Student: The target is 6,7-dimethyl-8-ribityllumazine synthase: MVLMVNLGFVIAEFNRDITYMMEKVAEEHAEFLGATVKYKIVVPGVFDMPLAVKKLLEKDDVDAVVTIGCVIEGETEHDEIVVHNAARKIADLALQYDKPVTLGISGPGMTRLQAQERVDYGKRAVEAAVKMVKRLKALEE

The starting antibody Fv, numbered sequentially along each chain, is: VH: QVQLVQSGAEVKKPGSSVKVSCKASGYTFNDYIISWVRQAPGQGLEWIGGINVLYDVTNYNAKFQGRVTITVDKSTTTAYMELSSLRSEDTAVYFCARLIFSVPIDGMDVWGQGTTVTVSS VL: DIQMTQSPSSLSASVGDRVTITCKASQSIYSELAWYQQKPGKAPKFLIYAASSLQSGVPDRFSGSGSGTDFTLTISSLQPEDFATYFCQQSDSYPLTFGQGTKLEIK

Backbone model:
């Protein structure tokens, strides 16, 4: 069990009432899977995630990074552009550091009610991160 | 020497509850997930839920959510599964199993002997 | 939920035969598949993990293959003790789900 997956969380402060619930559901699922949440970084918004993701990926004791965010339609003028640009940069960082980064980001284009109903996106992102680490290790054999 | 030993058979009436025990020995209890699986007569296997012993965190199959409670007693290395509001379709053999969720092994490697629960009037 | 479908539901064979049982997932589970053997009145016995890796103490006449959605359990030369019901189980996502089983009977 010492070889279980070590995770870093990057959590957006924007819509924190929702991202707080997403974070807690995600952390509970990580514990169920026997994964350890080694580091957490709270950033202002989804746009700010790539730098924090990079810093966590640089750590030798982080196997994967999970992002947790919520972007509700009409709250920013550029919500789709912000999410797309962040997601592209995060994908590039995953390739650069050869470690999984999973997207637990609700939106863009969701109402507040839809986002509140999807707090399990963080849980799904944790599950994907743990599975990706295991599958990539299996390829090395 | 790795063993899971379950409590004995139960006969219950509809609407009551049953609590099945699963005593673990021969390994470090806190290092694994204990999973519960049932098998109705002549039927396949159905995952009920599990518990990470170290963190005391459960995960339930939605089919049983609200009727099932899985717990552990670390001092006696015993897991419990309680199913409430029993119906006749809950008649089954109930197994506990040690779930390995690690690289590279993922599966239920050690099983209890099963506990027959019969729900009838 | 990921549905697991086994084929055939039952199968008759003789000692010494080569037997193949298949398992299909409703979506890709990569190689997150286990196989179990169950004899009447007994708990399942863990045979295969990660689609193709034999659990300790399992005879090498058992083999598993496949990835994605299609998986196969093969017994290369049946022995009398191999007559049982076989289940596949996916561990890609929760809830964990099992195939309906394949009953292997003596001919």
């Amino acid at each position: 069990m010492v070889l279980m997956v070590n995770l870093g969380f990057v959590i957006a402060e924007f819509n924190r009432d929702i991202t707080y619930m997403m974070e807690k559901v995600a952390e509970e699922h990580a514990e169920f899977l026997g994964a350890t949440v080694k580091y957490k970084i709270v950033v202002p918004g989804v746009f700010d995630m790539p730098l924090a993701v990079k810093k966590l990926l640089e750590k030798d004791d982080v196997d994967a990074v999970v992002t947790i965010g919520c972007v509700i339609e009409g709250e920013t003028e550029h919500d789709e552009i912000v999410v797309h640009n962040a997601a592209r940069k995060i994908a590039d960082l995953a390739l650069q550091y050869d470690k999984p980064v999973t997207l637990g980001i609700s939106g863009p284009g969701m109402t507040r009610l839809q986002a509140q109903e999807r707090v399990d996106y963080g849980k799904r992102a944790v599950e994907a991160a743990v599975k990706m680490v295991k599958r990539l290790k299996a390829l090395e054999e | 020497q790795v063993q899971l030993v379950q409590s004995g058979a139960e006969v219950k009436k509809p609407g009551s509850s049953v609590k099945v025990s699963c005593k673990a020995s021969g390994y470090t209890f806190n290092d694994y997930i204990i999973s519960w699986v049932r098998q109705a007569p002549g039927q396949g296997l159905e995952w009920i839920g599990g518990i990470n012993v170290l963190y005391d965190v459960t995960n339930y199959n939605a089919k049983f959510q609200g009727r099932v409670t899985i717990t552990v007693d670390k001092s006696t290395t015993t897991a419990y599964m309680e199913l409430s509001s029993l119906r006749s379709e809950d008649t089954a053999v109930y197994f506990c199993a040690r779930l390995i969720f690690s690289v590279p092994i993922d599966g239920m490697d050690v099983w209890g002997q099963g506990t027959t629960v019969t729900v009838s009037s | 939920d990921i549905q697991m479908t086994q084929s055939p539901s039952s199968l008759s064979a003789s000692v010494g035969d080569r037997v193949t049982i298949t398992c299909k997932a409703s979506q890709s589970i990569y190689s997150e598949l286990a196989w179990y053997q169950q004899k009447p009145g007994k708990a399942p016995k863990f045979l295969i993990y990660a689609a193709s890796s034999l659990q300790s103490g399992v005879p090498d006449r058992f083999s598993g293959s496949g990835s994605g959605t299609d998986f196969t359990l093969t017994i290369s030369s049946l022995q009398p003790e191999d007559f049982a019901t076989y289940f596949c189980q996916q561990s890609d996502s929760y809830p964990l789900t099992f195939g309906q089983g394949t009953k292997l009977e003596i001919k």

All structures and binding outcomes here are predictions, not measurements.

What does heavy-chain Y55P + light-chain E32D do?

Tutor: The modelled interaction gets much stronger, and this variant becomes the baseline. Light-chain E32 forms a salt bridge with target R135, while the shorter aspartate pairs with both K131 and R135, apparently placing its charge better. Heavy-chain Y55 rests against target E31, which proline only grazes. Elsewhere, heavy-chain D31 gains a backbone hydrogen bond with target V2, and heavy-chain I33 packs against that valine. Either edit, or both, could drive the gain.

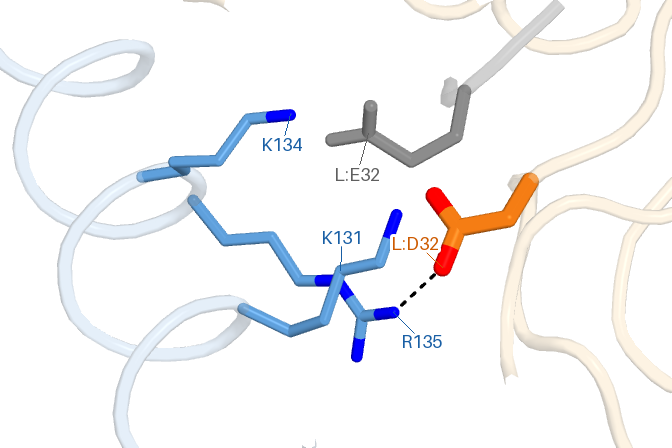
Light-chain E32D near target K131, K134 and R135, with the old side chain gray, the new one orange and target residues blue. Throughout, dashed lines are the polar contacts of just the one model drawn; a bond that most other predictions lack is treated as absent in the text.

Student: What about heavy-chain D106E?

Tutor: It is less likely to bind than the baseline, by the model. In CDR-H3, D106 pairs with the target's helical K131 and K134, but glutamate keeps only K131. The charge is unchanged, so the extra length probably fits these surroundings less well.

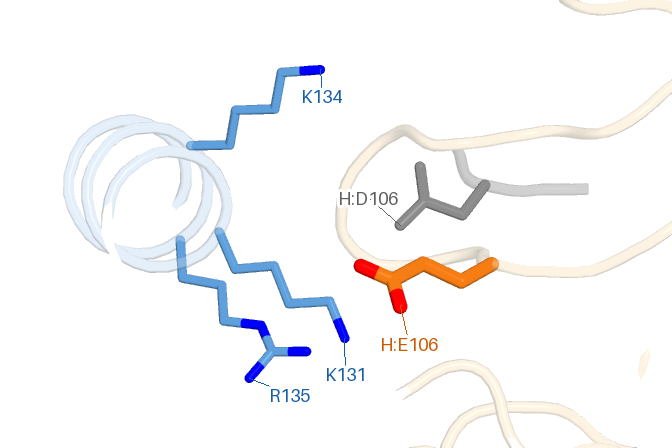
Heavy-chain D106E with target K131, K134 and R135.

Student: And heavy-chain N52G + D106Q?

Tutor: The modelled interaction gets far weaker. In the baseline, heavy-chain N52 lies against target F32 and hydrogen-bonds to the backbone of E31 and F32. Glycine removes that side chain, while glutamine removes the charge facing target K131 and K134. Both losses plausibly hurt, but the variant has no reliable pose to inspect.

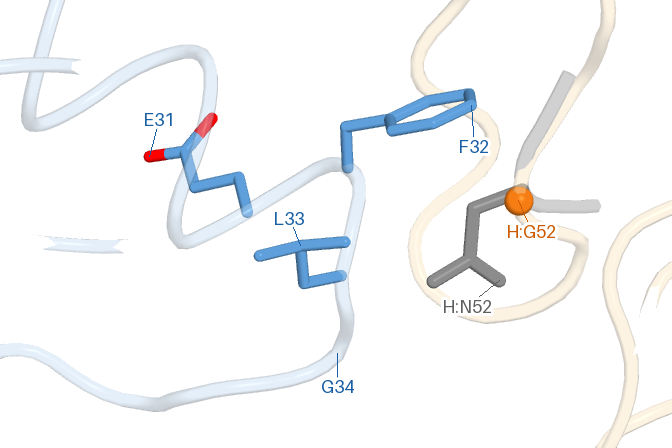
Heavy-chain N52G beside target E31, F32, L33 and G34.

Student: How does heavy-chain Y32V + S102I fare?

Tutor: By the model, it is much less likely to bind. Heavy-chain Y32 ordinarily contacts target M1, and heavy-chain S102 hydrogen-bonds through its backbone to target K134. Valine may fall short of M1, and branched isoleucine may disturb CDR-H3, though the new placement is too uncertain to tell.

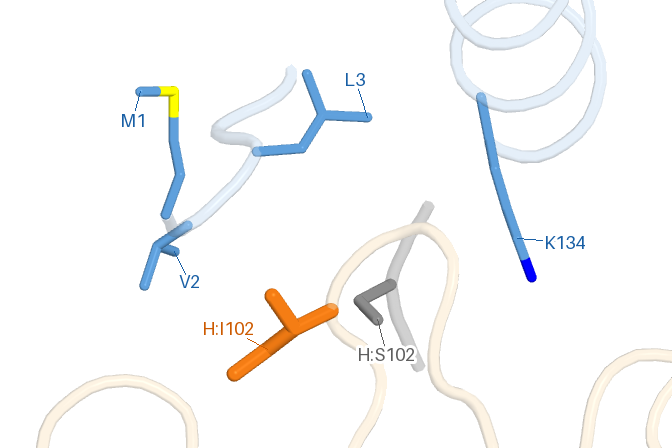
Heavy-chain S102I with target M1, V2, L3 and K134.

Student: What happens with heavy-chain V57I?

Tutor: The modelled interaction weakens. This CDR-H2 valine sits against target F32, and isoleucine touches E31 as well. The contacts don't explain the decline, but they show that touching more of the target need not help.

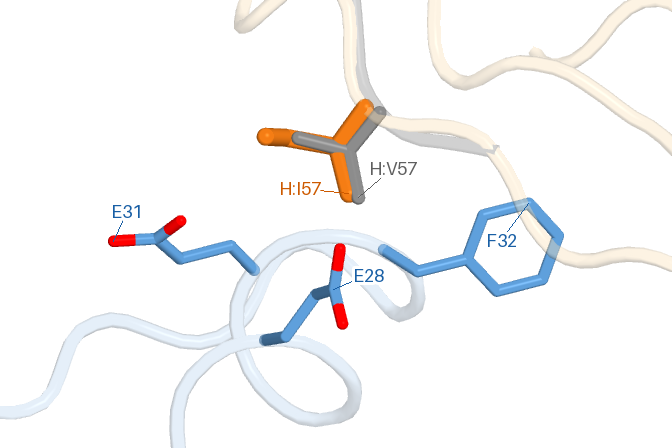
Heavy-chain V57I near target E28, E31 and F32.

Student: What comes of heavy-chain Y32L + light-chain S91D?

Tutor: Binding becomes far less likely, by the model, and no dependable pose emerges. Leucine replaces the ring that meets target M1. Light-chain S91 bonds to target K131 through its backbone, so that contact needs no charged side chain. Aspartate might be repelled by nearby target E127, but the edits' effects can't be separated.

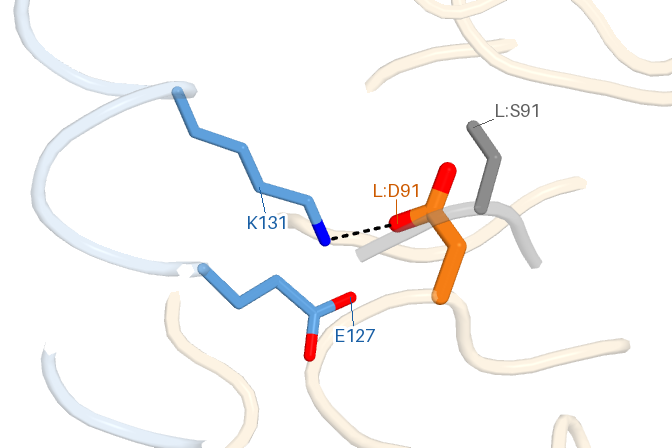
Light-chain S91D with target E127 and K131.

Student: And heavy-chain V57W?

Tutor: This makes the modelled interaction much weaker. Valine fits against target F32, whereas the tryptophan variant can't be placed with confidence. Together with the isoleucine result, that suggests little spare room beside this target helix.

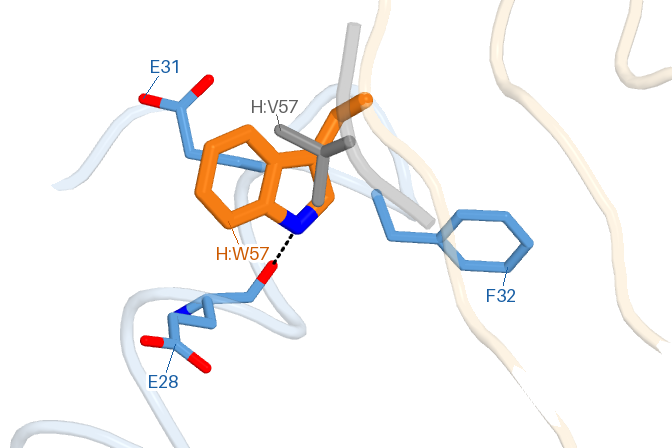
Heavy-chain V57W beside target E28, E31 and F32.

Student: How about heavy-chain V57F + heavy-chain S102W + light-chain D32E?

Tutor: That variant is far less likely to bind, by the model. It puts bulky rings where small residues meet target F32 and K134, and gives up the aspartate bridging target K131 and R135. Crowding is a reasonable guess, but the new contacts are unresolved.

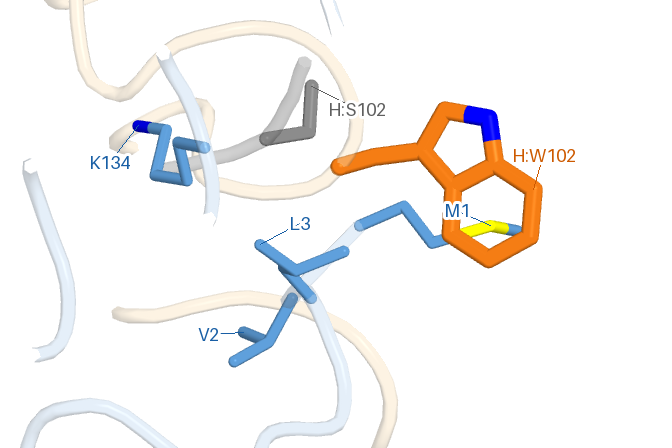
Heavy-chain S102W, laid onto the baseline's pose, with target M1, V2, L3 and K134.

Student: What does heavy-chain F101Y + heavy-chain S102E + light-chain D32Y give?

Tutor: A much weaker modelled interaction, without a trustworthy pose. Heavy-chain F101 nestles among target L33, V130, K131 and K134 and shares a backbone hydrogen bond with L3, while neighbouring heavy-chain S102 bonds to target K134. The variant alters both and removes the light-chain charge that pairs with target K131 and R135. No single edit can take the blame.

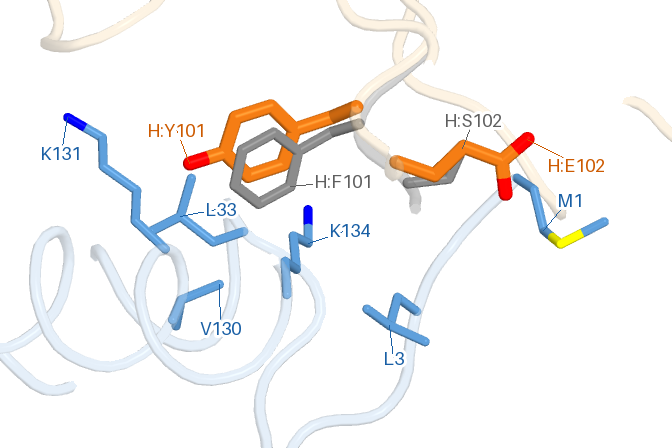
Heavy-chain F101Y + S102E among target M1, L3, L33, V130, K131 and K134.

Student: What about light-chain D92I?

Tutor: By the model, binding is much less likely. Light-chain D92 only brushes target E127, K131 and R135 in the baseline, and the variant's pose is uncertain, so contacts hardly explain so large a drop. Perhaps a negative charge near these basic residues helps even without a steady salt bridge.

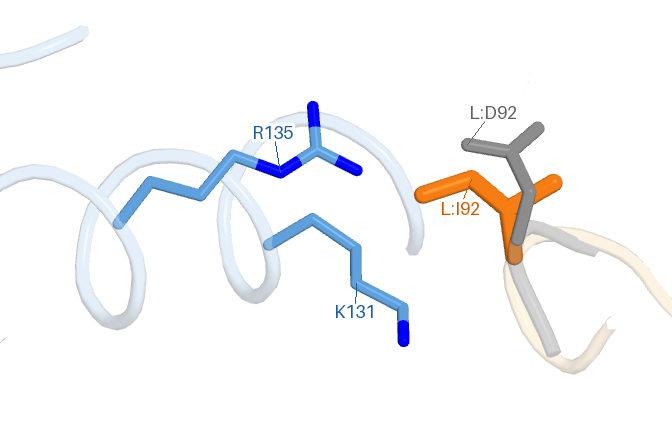
Light-chain D92I, laid onto the baseline's pose, with target K131 and R135.

Student: And heavy-chain L99E?

Tutor: The modelled interaction becomes far stronger, making this the baseline. Leucine has no consistent target contact, and glutamate only grazes target M1. However, heavy-chain F101 gains a backbone-to-backbone hydrogen bond with M1, and heavy-chain V103 now reaches target K137. The benefit may be indirect, through the way CDR-H3 settles against the target.

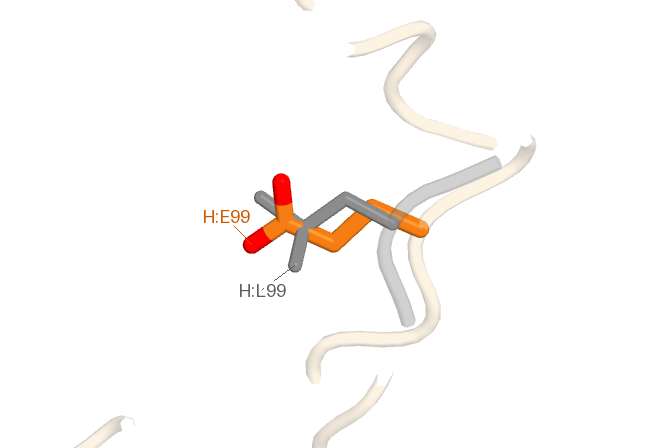
Heavy-chain L99E, with no target residue close enough to be drawn.

Student: How does heavy-chain T58F + heavy-chain V103N + light-chain D32E compare?

Tutor: It is much less likely to bind, by the model. Heavy-chain V103 packs against target K134, K137 and A138; asparagine loses K137, and heavy-chain F101 also loses its packing with K134. Heavy-chain position 58 still only skims target F32, and light-chain E32 keeps the bridges to target K131 and R135. Valine may suit alanine and the lysines' hydrocarbon stems better than a polar amide does, though that edit isn't isolated.

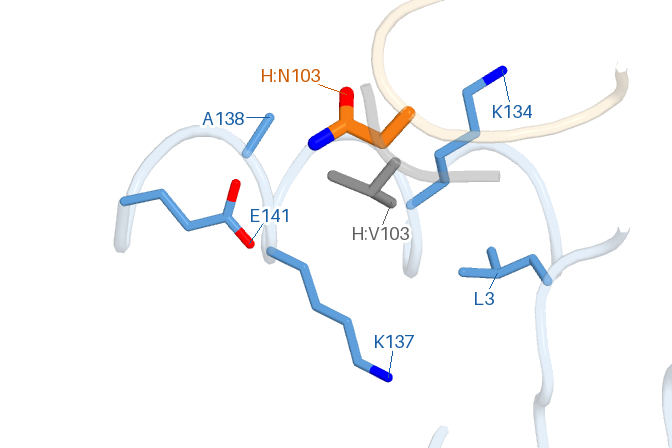
Heavy-chain V103N with target L3, K134, K137, A138 and E141.

Student: What happens with heavy-chain F101Y + S102D + D106E?

Tutor: The modelled interaction gets stronger, and all three edits enter the baseline. Heavy-chain Y101 keeps target L33 and K134 but gives up V130, K131 and the backbone bonds to M1 and L3. Heavy-chain D102 retains the backbone bond to target K134 and adds packing against M1, V2 and L3. Heavy-chain E106 bridges both target K131 and K134 and also lies along K134. Since D106E alone hurts an earlier baseline, its fit seems to depend on the surrounding loop.

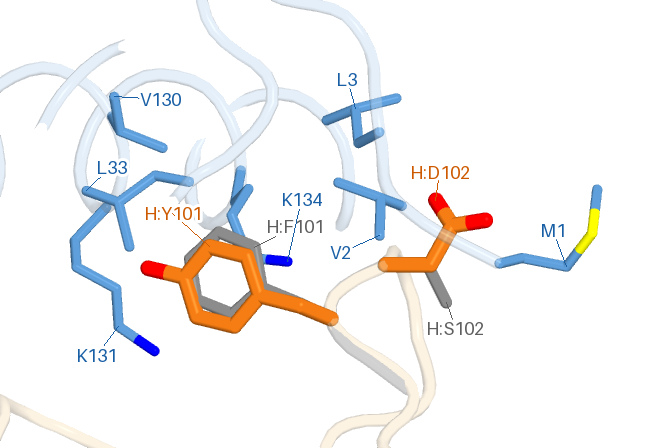
Heavy-chain F101Y + S102D among target M1, V2, L3, L33, V130, K131 and K134.

Student: And heavy-chain Y32K + light-chain D92P?

Tutor: The model makes this variant far less likely to bind. Light-chain D92 has a salt bridge to target R135 in this baseline, which proline loses, while lysine drops heavy-chain Y32's faint contact with target M1. Despite new contacts elsewhere, hydrogen bonds from heavy-chain N52 to target E31 and heavy-chain D102 to target K134 also disappear. As with D92I, the missing charge may matter.

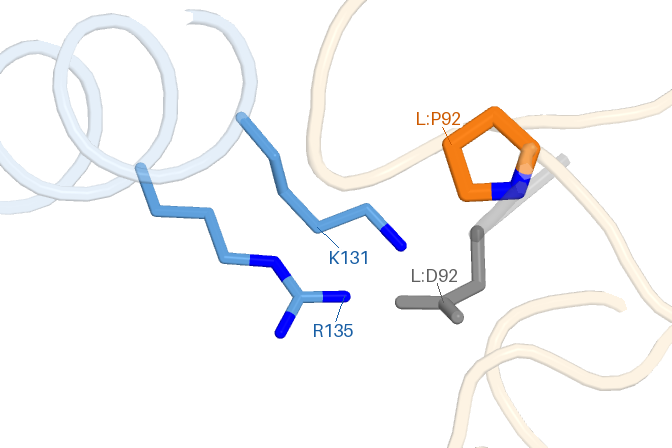
Light-chain D92P near target K131 and R135.

Student: What does light-chain Y30T do?

Tutor: It weakens the modelled interaction. Tyrosine lies against target R135, which the smaller threonine scarcely reaches, suggesting that a broad ring suits this arginine. CDR-H3 picks up contacts with R135, but heavy-chain N52, V57 and Y101 lose contacts with target E31, E28 and K134, respectively.

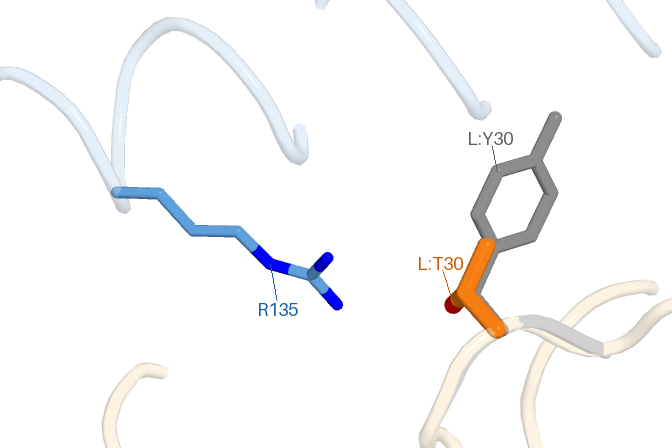
Light-chain Y30T beside target R135, with the old binder laid onto the new pose.

Student: Which variant ranks best overall?

Tutor: The one carrying heavy-chain Y55P + L99E + F101Y + S102D + D106E with light-chain E32D. By the model, it is far more likely to bind than the start. Its sequence is: VH: QVQLVQSGAEVKKPGSSVKVSCKASGYTFNDYIISWVRQAPGQGLEWIGGINVLPDVTNYNAKFQGRVTITVDKSTTTAYMELSSLRSEDTAVYFCAREIYDVPIEGMDVWGQGTTVTVSS VL: DIQMTQSPSSLSASVGDRVTITCKASQSIYSDLAWYQQKPGKAPKFLIYAASSLQSGVPDRFSGSGSGTDFTLTISSLQPEDFATYFCQQSDSYPLTFGQGTKLEIK

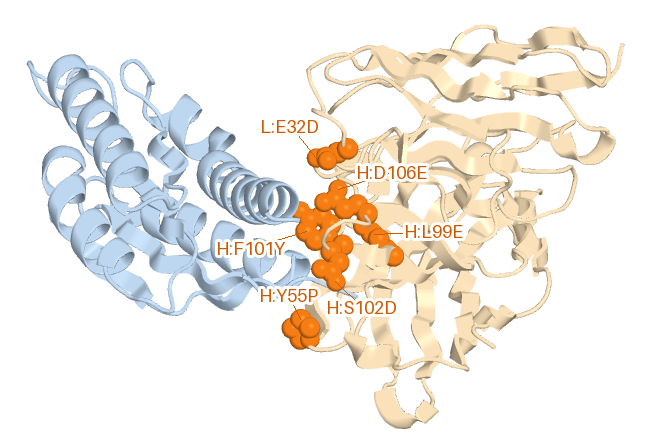
The whole final complex, with the target pale blue, the binder pale orange and side chains that differ from the start as orange spheres.

Student: What does this target want from a binder?

Tutor: The predictions favor acidic side chains facing target K131, K134 and R135: aspartates at light-chain 32 and 92, and an acid at heavy-chain 106 whose preferred length seems to depend on the loop. Around these, they favor light-chain Y30's ring against target R135 and nonpolar heavy-chain V103 against target K134 and A138.

At target E31, F32 and L33, the favored design uses heavy-chain N52 for hydrogen bonds, compact heavy-chain V57 for packing, and aromatic rings at heavy-chain 101 and light-chain 94. Heavy-chain D102 meets the target's N-terminus, while heavy-chain E99 helps despite little direct contact.

The predictions disfavor enlarging heavy-chain 57, trading light-chain Y30 for threonine, or removing the acid at light-chain 92. They also lean against bulk at heavy-chain 102 and replacing heavy-chain Y32, N52 or V103, although that evidence comes only from combined edits.